Reading a Binder Against a GIN Domain, One Design at a Time

Let's start with the surface the binder covers. It is mostly the face of a beta sheet, with a helix and a few loops at its edge. Greasy side chains are scattered across it, hydroxyl-bearing threonines and a serine sit among them, and charges of both signs lie around them. The protein is an auto-transporter adhesin head GIN domain-containing protein from Chitinophagaceae. Everything here, structures and outcomes alike, is computed; none of it has been measured in an assay.

Target sequence: MKKQILLFIACFTGAMAFAQNAAKELFSNNSSRIAVNERAVNNLFSTTKGQTANLFLEGIGQLEILVNMNEWNEEKVRTIGGKLKGMEDAIITITQMDQPGSLIYEGSIISARKNSAFKITTSNGQVFFEKTEKDKIIVTD
Starting binder sequence: MKRRKRLRKRYKDRFERLWYALKILQRLLRRKGSKKSEEIRERLRKAMEIADYLMNGGDEGLDEDEIERILDELRSEIDDLWFKIKRA

This is the structural model for those sequences.
Amino acid sequence: MKKQILLFIACFTGAMAFAQNAAKELFSNNSSRIAVNERAVNNLFSTTKGQTANLFLEGIGQLEILVNMNEWNEEKVRTIGGKLKGMEDAIITITQMDQPGSLIYEGSIISARKNSAFKITTSNGQVFFEKTEKDKIIVTD
Amino acid sequence: MKRRKRLRKRYKDRFERLWYALKILQRLLRRKGSKKSEEIRERLRKAMEIADYLMNGGDEGLDEDEIERILDELRSEIDDLWFKIKRA
Repeated sequence: MKKQILLFIACFTGAMAFAQNAAKELFSNNSSRIAVNERAVNNLFSTTKGQTANLFLEGIGQLEILVNMNEWNEEKVRTIGGKLKGMEDAIITITQMDQPGSLIYEGSIISARKNSAFKITTSNGQVFFEKTEKDKIIVTD
Repeated sequence: MKRRKRLRKRYKDRFERLWYALKILQRLLRRKGSKKSEEIRERLRKAMEIADYLMNGGDEGLDEDEIERILDELRSEIDDLWFKIKRA
């Protein structure tokens, strides 16, 4: 066996040591608005209660979501809810609404330890995570 | 503004379920638009404010009976709003 193959295996193992706390990175260093692939958001809804879903956010990394709710609220309206791993007091909810010709996503991320939060919206088939103030998310129209 | 203690861990799961329900109602109400009465919008707003109060440590100084009563009342309000919002 060639020593080069063994060195690559060792380097691979070491390189997996850490990409951690994407949830904390999301709250601390993100831009005001992050675009997210709609198919990636749609795929979250295939996650069964009790399982972990993953969502990649450009510039942040992979959010790990421990899903504890995935329910149809009425015909064509479905909501997933969960906690962000690495930040146990951060709660995410995303509602998928099926309209003729499109899917609309609305959601939020809040944390009891933070005054900032995230609003999740859909515009022209693209999903966005937008940093905002928690008080603005609580207020209804 | 001082950082406040959160709701006790023993009520955390119950609070999370109420919070999920409130967010779902908020989104359903927005979808159904101005068809709903201002009374329903105001009741939902007040329920959200109570939930925010508890989230930000408003349960400090409350005993278990008071916390249970508030959570039960919030659940009852959510159930009634759910019925009224879904019906129209």

The binder is a minibinder of three helices. In the starting model, helix 1 does most of the touching. Its Tyr20 lies over the target's Asn68, Met69, Gly81, Ile91 and Thr93, and its Arg27 reaches Thr93, Thr95 and Ser108. Helix 2 rests on the target's Ile138 and neighbors, and helix 3 contributes one contact at the edge. Each design below is compared with the best so far, which I'll call the incumbent.

The first design carries Leu28Met, Leu44Val and Arg45Val. In the incumbent, Leu28 on helix 1 packs against the target's Glu74 and Val77, while Leu44 and Arg45 on helix 2 only graze Thr140. Benchmarked against the incumbent, the triple variant is predicted to rank lower for binding, so the starting binder stays. The model settles on no reliable docked arrangement, so there are no new contacts to read. All three replacements are still nonpolar, and nothing here says which one hurts.

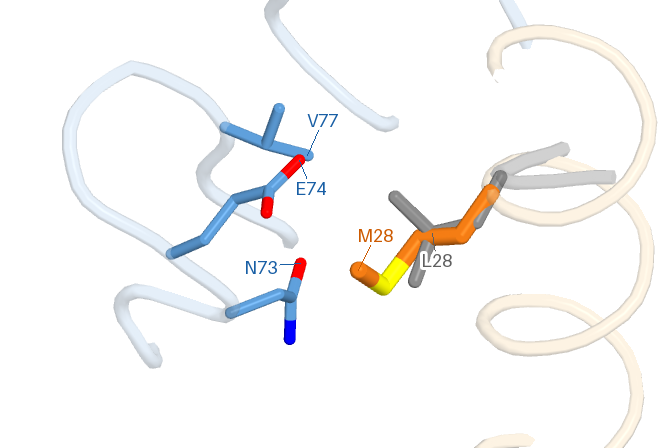
Close-up of Leu28Met, with the old side chain gray, the new one orange, and the target's Asn73, Glu74 and Val77 blue. Only one of the repeated predictions is pictured each time, with dashes for its possible hydrogen bonds; the description keeps to bonds found in a majority of the models.

Next come Arg4Asp, Arg10Lys and Glu16Tyr, all on helix 1. Arg4 and Arg10 have no lasting contact with the target. Glu16 forms a salt bridge with the target's Lys83 and lies against Ile91. This variant is thought to leave the binder better able to bind the target, and it becomes the incumbent. In the model, Tyr16 covers Lys83, Asp89 and Ile91 and hydrogen-bonds to Asp89. Nearby, the binder's Lys12 now pairs with Asp89 and its Asp13 with Lys83, so the lost salt bridge is made good. A likely reason is that an aromatic ring with a hydroxyl suits a patch that is part greasy, part charged, though the other two mutations came along.

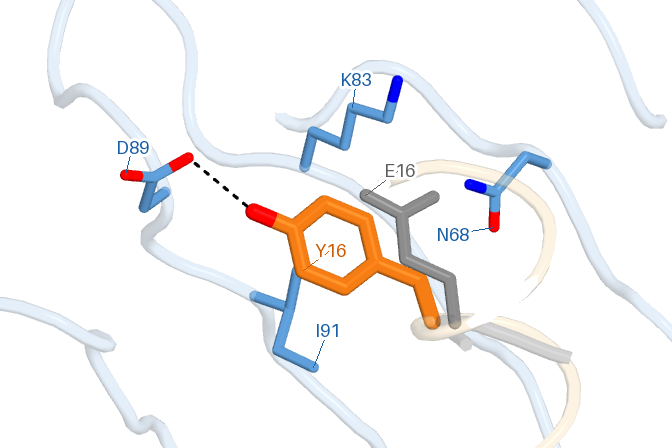
Close-up of Glu16Tyr beside the target's Asn68, Lys83, Asp89 and Ile91.

Now Tyr16Leu, Arg27Lys and Arg30Met. Tyr16 makes the contacts just described. Arg27 hydrogen-bonds to the target's Thr93 and Thr95 and packs on Glu106 and Gly107, and Arg30 forms a salt bridge with Glu106. Per the model, binding after these mutations moves sharply downward relative to the incumbent, which is kept. No dependable docking emerges. Methionine carries no charge to offer Glu106, and leucine has no hydroxyl for Asp89, so lost polar contacts are a plausible cause, but the three changes can't be separated.

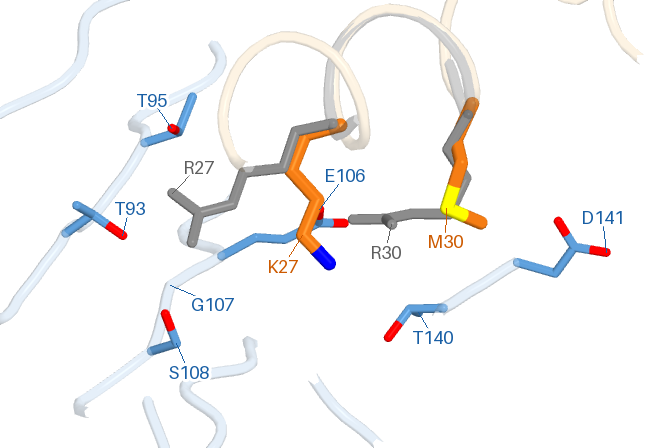
Arg27Lys and Arg30Met, the variant laid onto the earlier design's pose, with the target's Thr93, Thr95, Glu106, Gly107, Ser108, Thr140 and Asp141.

The following design has Lys12Arg, Arg45Ile and Asn56Ser. Lys12 pairs with the target's Asp89, Arg45 lies on Val139, and Asn56 on helix 2 hydrogen-bonds to Lys134. Benchmarked against the incumbent, this variant is predicted to rank lower, and the incumbent stands. Again the model gives no trustworthy interface. Lys12Arg keeps its positive charge, so charge at that position doesn't explain the drop. Serine is shorter than asparagine and may fall short of Lys134, but that is only a guess.

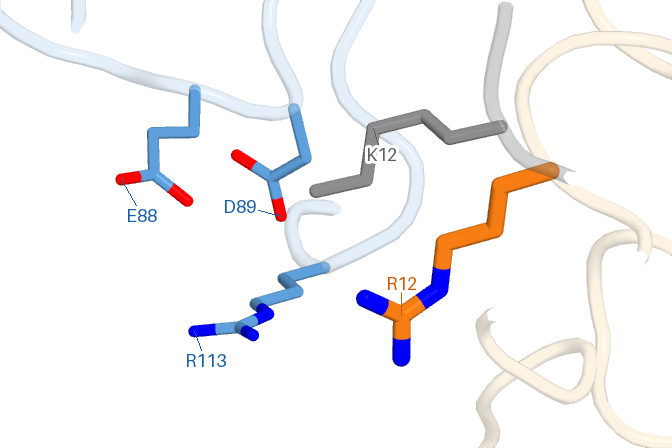
Close-up of Lys12Arg beside the target's Glu88, Asp89 and Arg113.

Then Arg27Gln, Met48Phe and Glu49Val. Arg27 has the threonine and Glu106 contacts we've met, Met48 on helix 2 packs on the target's Ile138, and Glu49 touches nothing consistently. The variant is thought to leave this binder much less able to bind the target, so the incumbent holds. No settled complex is modelled. Glutamine is polar but uncharged, and losing the positive charge near the target's Glu106 could well contribute. Met48Phe and Glu49Val remain possible culprits too.

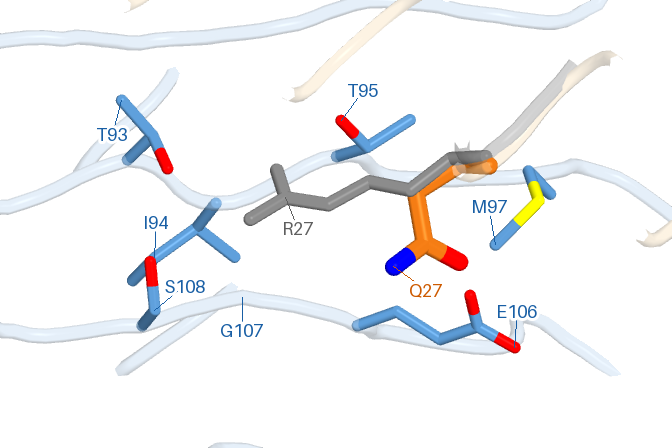
Arg27Gln, the variant laid onto the earlier design's pose, with the target's Thr93, Ile94, Thr95, Met97, Glu106, Gly107 and Ser108.

Here is a pair on helix 2: Met48Tyr and Asn56Ser. Met48 sits on the target's Ile138, and Asn56 hydrogen-bonds to Lys134. Per the model, binding after this pair, relative to the incumbent, moves downward, and the incumbent is unchanged. The model offers no contacts worth reading. Tyrosine is bulkier and more polar than methionine, which may suit a spot beside an isoleucine less well, but Asn56Ser shares the blame.

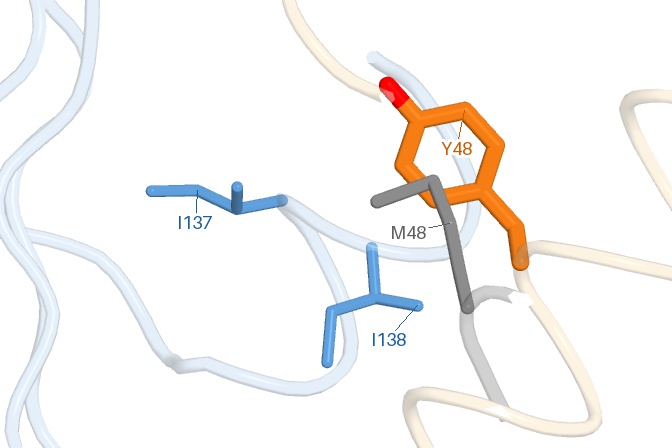
Close-up of Met48Tyr beside the target's Ile137 and Ile138.

Now a single mutation, Lys23Glu, in the middle of helix 1. Lys23 hydrogen-bonds to the backbone of the target's Ile137. Benchmarked against the incumbent, this variant is predicted to rank far higher for binding, and it takes over. Glu23 hydrogen-bonds instead to the side chains of Thr93 and Ser108. Elsewhere, Arg27 now packs on Thr95 and Asp52 on Lys134. Because nothing else changed in the sequence, the gain belongs to this mutation. The likely reason is that a carboxylate pairs well with two hydroxyls.

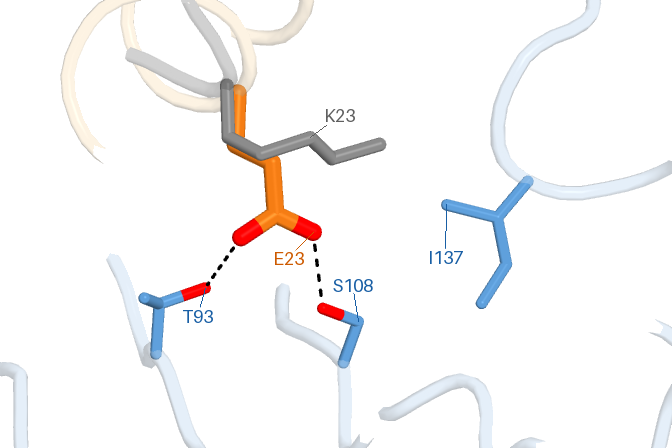
Close-up of Lys23Glu beside the target's Thr93, Ser108 and Ile137.

Next, Arg17Asp and Asn56Ala. Arg17 on helix 1 sits near the target's Lys49, positive facing positive. Asn56 now hydrogen-bonds to the backbone of the target's Arg113. The variant is thought to leave this binder better able to bind the target, and it is carried forward. Asp17 makes no lasting contact, and Ala56 just brushes Ala112. So a hydrogen bond disappears and the prediction still improves. Relief from like-charge repulsion at position 17 is a reasonable inference, though the two mutations were never tried apart.

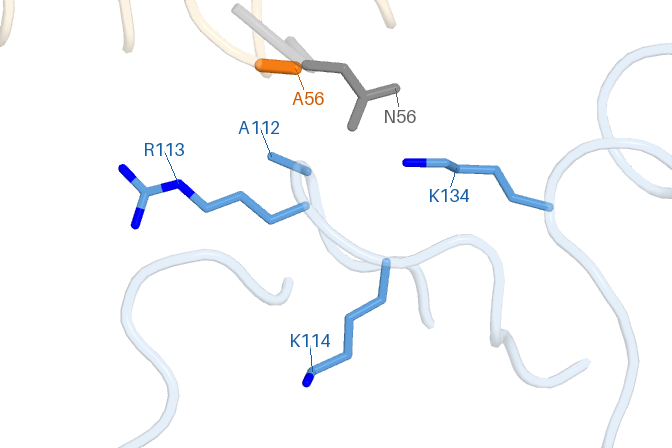
Close-up of Asn56Ala beside the target's Ala112, Arg113, Lys114 and Lys134.

Another single mutation: Arg31Tyr, on helix 1. Arg31 packs on the target's Val77 and Met97. Per the model, binding after Arg31Tyr, relative to the incumbent, moves downward, so arginine stays. Tyr31 touches the same two residues. Around it, Gln26 gains contacts with Val139 and Arg27 gains a salt bridge with Glu106, while Tyr20, Glu23 and Arg27 each lose a contact with Thr93. That thinning at Thr93 may matter, but the mix of gains and losses gives no clear explanation.

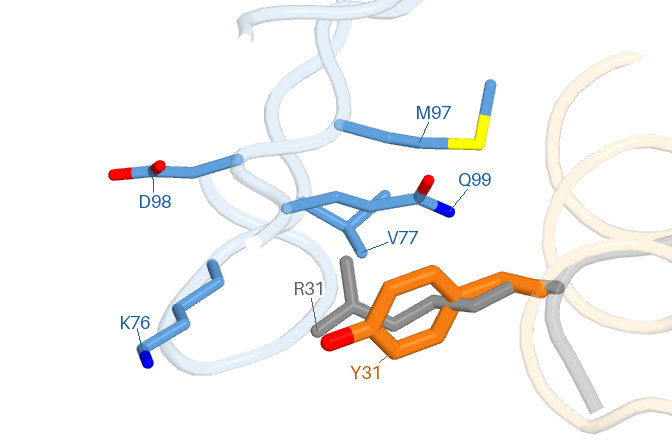
Arg31Tyr, the old binder laid onto the new pose, with the target's Lys76, Val77, Met97, Asp98 and Gln99.

The next design has Lys9Glu, Asp63Thr and Asp80Lys, on helix 1, a loop and helix 3. None of the three old residues has a lasting contact with the target. Benchmarked against the incumbent, the variant is predicted to rank about equally, and the incumbent is retained. The new side chains don't engage the target either. The only shifts are that Lys12 moves out of the neighborhood of the target's Arg113 and Arg27 stops packing on Thr93. Changes away from the interface would be expected to do little, and that fits.

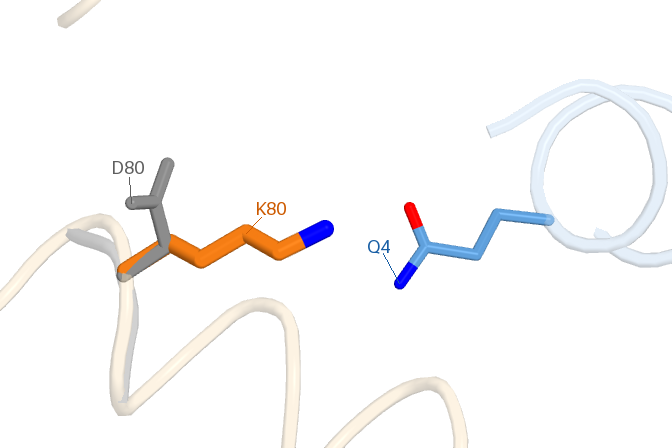
Asp80Lys, the old binder laid onto the new pose, with the target's Gln4.

Back to the interface with Leu28Tyr and Glu49Thr. Leu28 packs on the target's Glu74 and Val77, and Glu49 skims Ile138. The variant is thought to leave this binder about as able to bind the target as before, so the incumbent stays. Tyr28 keeps Glu74 but loses Val77, and Thr49 still skims Ile138. Ala56 gains a hydrogen bond from its backbone to Arg113, while Tyr20 no longer packs on Ile91. Small gains and losses may simply cancel.

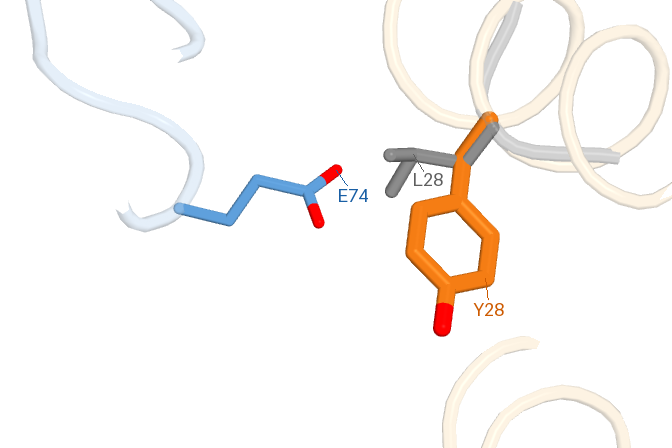
Leu28Tyr, the old binder laid onto the new pose, with the target's Glu74.

Arg31Tyr now returns in company, with Arg8Lys and Ile24Gly, all on helix 1. Arg8 touches nothing consistently. Ile24 packs on the target's Met69, Asn73 and Thr79, and Arg31 on Val77 and Met97. Per the model, binding after these three, relative to the incumbent, moves upward, and this design becomes the incumbent. Tyr31 now also packs on Gln99 and hydrogen-bonds to the backbone of Asp98. Gly24 makes only glancing contact, and Lys8 lies near Arg113, an unhelpful pairing of like charges. The contacts at Thr93 thin out here too, so that loss can't be the whole story of the earlier Arg31Tyr design. Perhaps removing the bulk of Ile24 lets the helix settle differently, but that is inference.

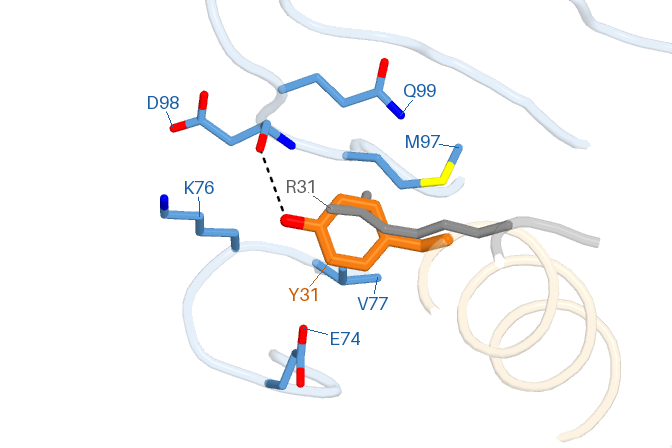
Close-up of Arg31Tyr beside the target's Glu74, Lys76, Val77, Met97, Asp98 and Gln99.

Consider Tyr20Asp, Lys32Leu and Leu44Asp. Tyr20 spans the target's Asn68, Met69, Gly81, Gly82, Ile91 and Thr93, with hydrogen bonds to Asn68 and to the backbone of Gly82. Lys32 pairs with Glu74, and Leu44 packs on Val139. Benchmarked against the incumbent, this variant is predicted to rank far lower, and the incumbent remains. No credible interface is modelled. Aspartate is small and charged, a poor substitute for a ring over Met69 and Ile91, so Tyr20Asp is a natural suspect, though not an isolated one.

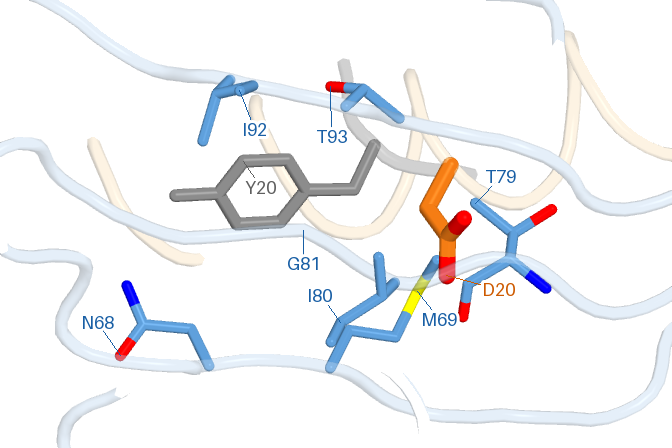
Tyr20Asp, the variant laid onto the earlier design's pose, with the target's Asn68, Met69, Thr79, Ile80, Gly81, Ile92 and Thr93.

Now Glu23Pro, Tyr31Gln and Lys32Val. Glu23 hydrogen-bonds to Ser108, through both its side chain and its backbone, and packs on Thr93 and Gly107. Tyr31 has its contacts with Val77, Met97, Asp98 and Gln99, and Lys32 pairs with Glu74. The variant is thought to leave this binder far less able to bind the target, and it is set aside. The model finds no firm docking. Proline tends to disrupt a helix and has no carboxylate, so it probably hurts, but the other two mutations also remove interface chemistry.

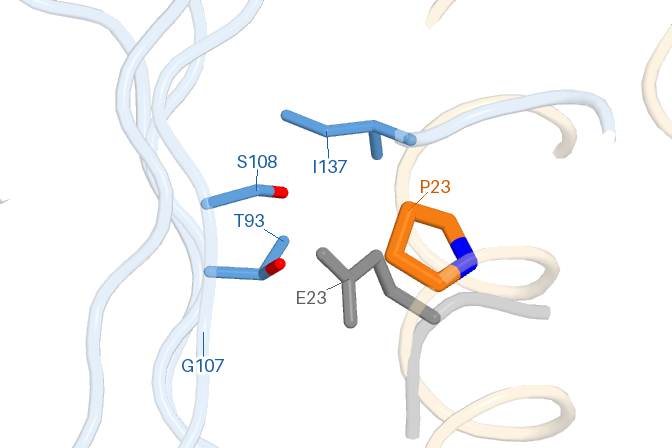
Close-up of Glu23Pro beside the target's Thr93, Gly107, Ser108 and Ile137.

The next set is Ala21Arg, Arg75Tyr and Trp82Phe. Ala21 on helix 1 skims the target's Met69. On helix 3, Arg75 has no lasting contact, and Trp82 hydrogen-bonds to the backbone of Asn73. Per the model, binding after these mutations, relative to the incumbent, moves neither up nor down to any real degree, so the incumbent stays. Arg21 packs on Met69 and forms a salt bridge with Glu71. Phe82, with no polar group on its side chain, packs on Asn73 instead of hydrogen-bonding, and Tyr75 touches nothing. Glu23 also loses its hydrogen bond to the Ser108 backbone, which may offset the new salt bridge.

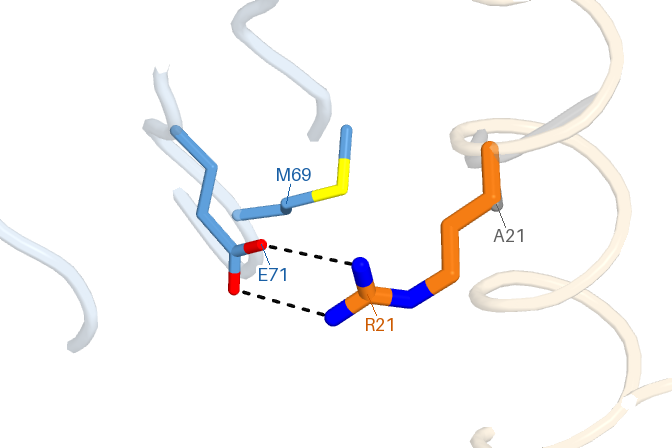
Close-up of Ala21Arg beside the target's Met69 and Glu71.

Finally, Ala21Arg appears again, this time with Arg45Lys. Ala21 is as before, and Arg45 packs on the target's Ile138 and Val139. Benchmarked against the incumbent, the variant is predicted to rank about equally, and the incumbent is kept. Arg21 makes the same new contacts with Met69 and Glu71, Glu23 again loses the Ser108 backbone, and Lys45 only skims its two neighbors. The extra salt bridge seems to buy nothing net, perhaps for the same reason as before.

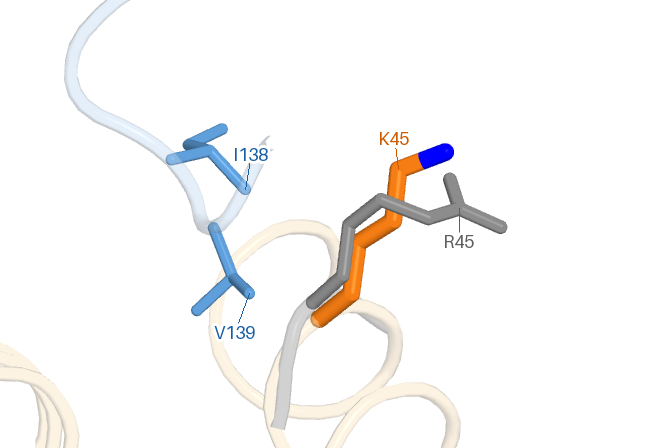
Close-up of Arg45Lys beside the target's Ile138 and Val139.

So the overall best is the design that brought in Arg8Lys, Ile24Gly and Arg31Tyr on top of the earlier gains. It is predicted to bind far better than the starting binder.

Final binder sequence: MKRDKRLKKKYKDRFYDLWYALEGLQRLLRYKGSKKSEEIRERLRKAMEIADYLMAGGDEGLDEDEIERILDELRSEIDDLWFKIKRA

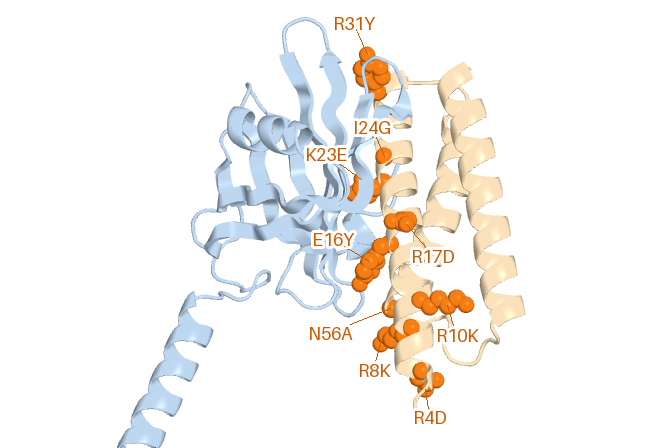
The whole final complex, target pale blue and binder pale orange, with the side chains that differ from the start as orange spheres.

What does this target want from a binder? The predictions favor a first helix that carries most of the interface. Position 23 gives the clearest lesson: glutamate, facing the target's Thr93 and Ser108, beats lysine on its own merits. At 20, they favor keeping the tyrosine over Met69 and Ile91, and at 16 a tyrosine near Lys83, Asp89 and Ile91, though both rest on grouped mutations. Positive side chains look right at 27 and 30, facing Glu106, and at 32, facing Glu74. Every design that replaced one of these fell sharply, but always with other changes, and lysine at 27 was no rescue.

Position 31 depends on its surroundings: tyrosine does worse alone and better alongside Arg8Lys and Ile24Gly. Position 28 tolerates tyrosine in the one pairing tried. On helix 2, the safer course is to keep methionine at 48 beside Ile138, since both aromatic replacements came in designs that fell. At 56, alanine arrived with a gain and serine with losses, never alone.

As for what to avoid, the predictions warn against proline within helix 1, against trading away the charges that face Glu74 and Glu106, and, more tentatively, against positive charge near the target's Lys49. They also suggest that one more salt bridge, like Arg21 with Glu71, isn't automatically a gain if contacts elsewhere give way.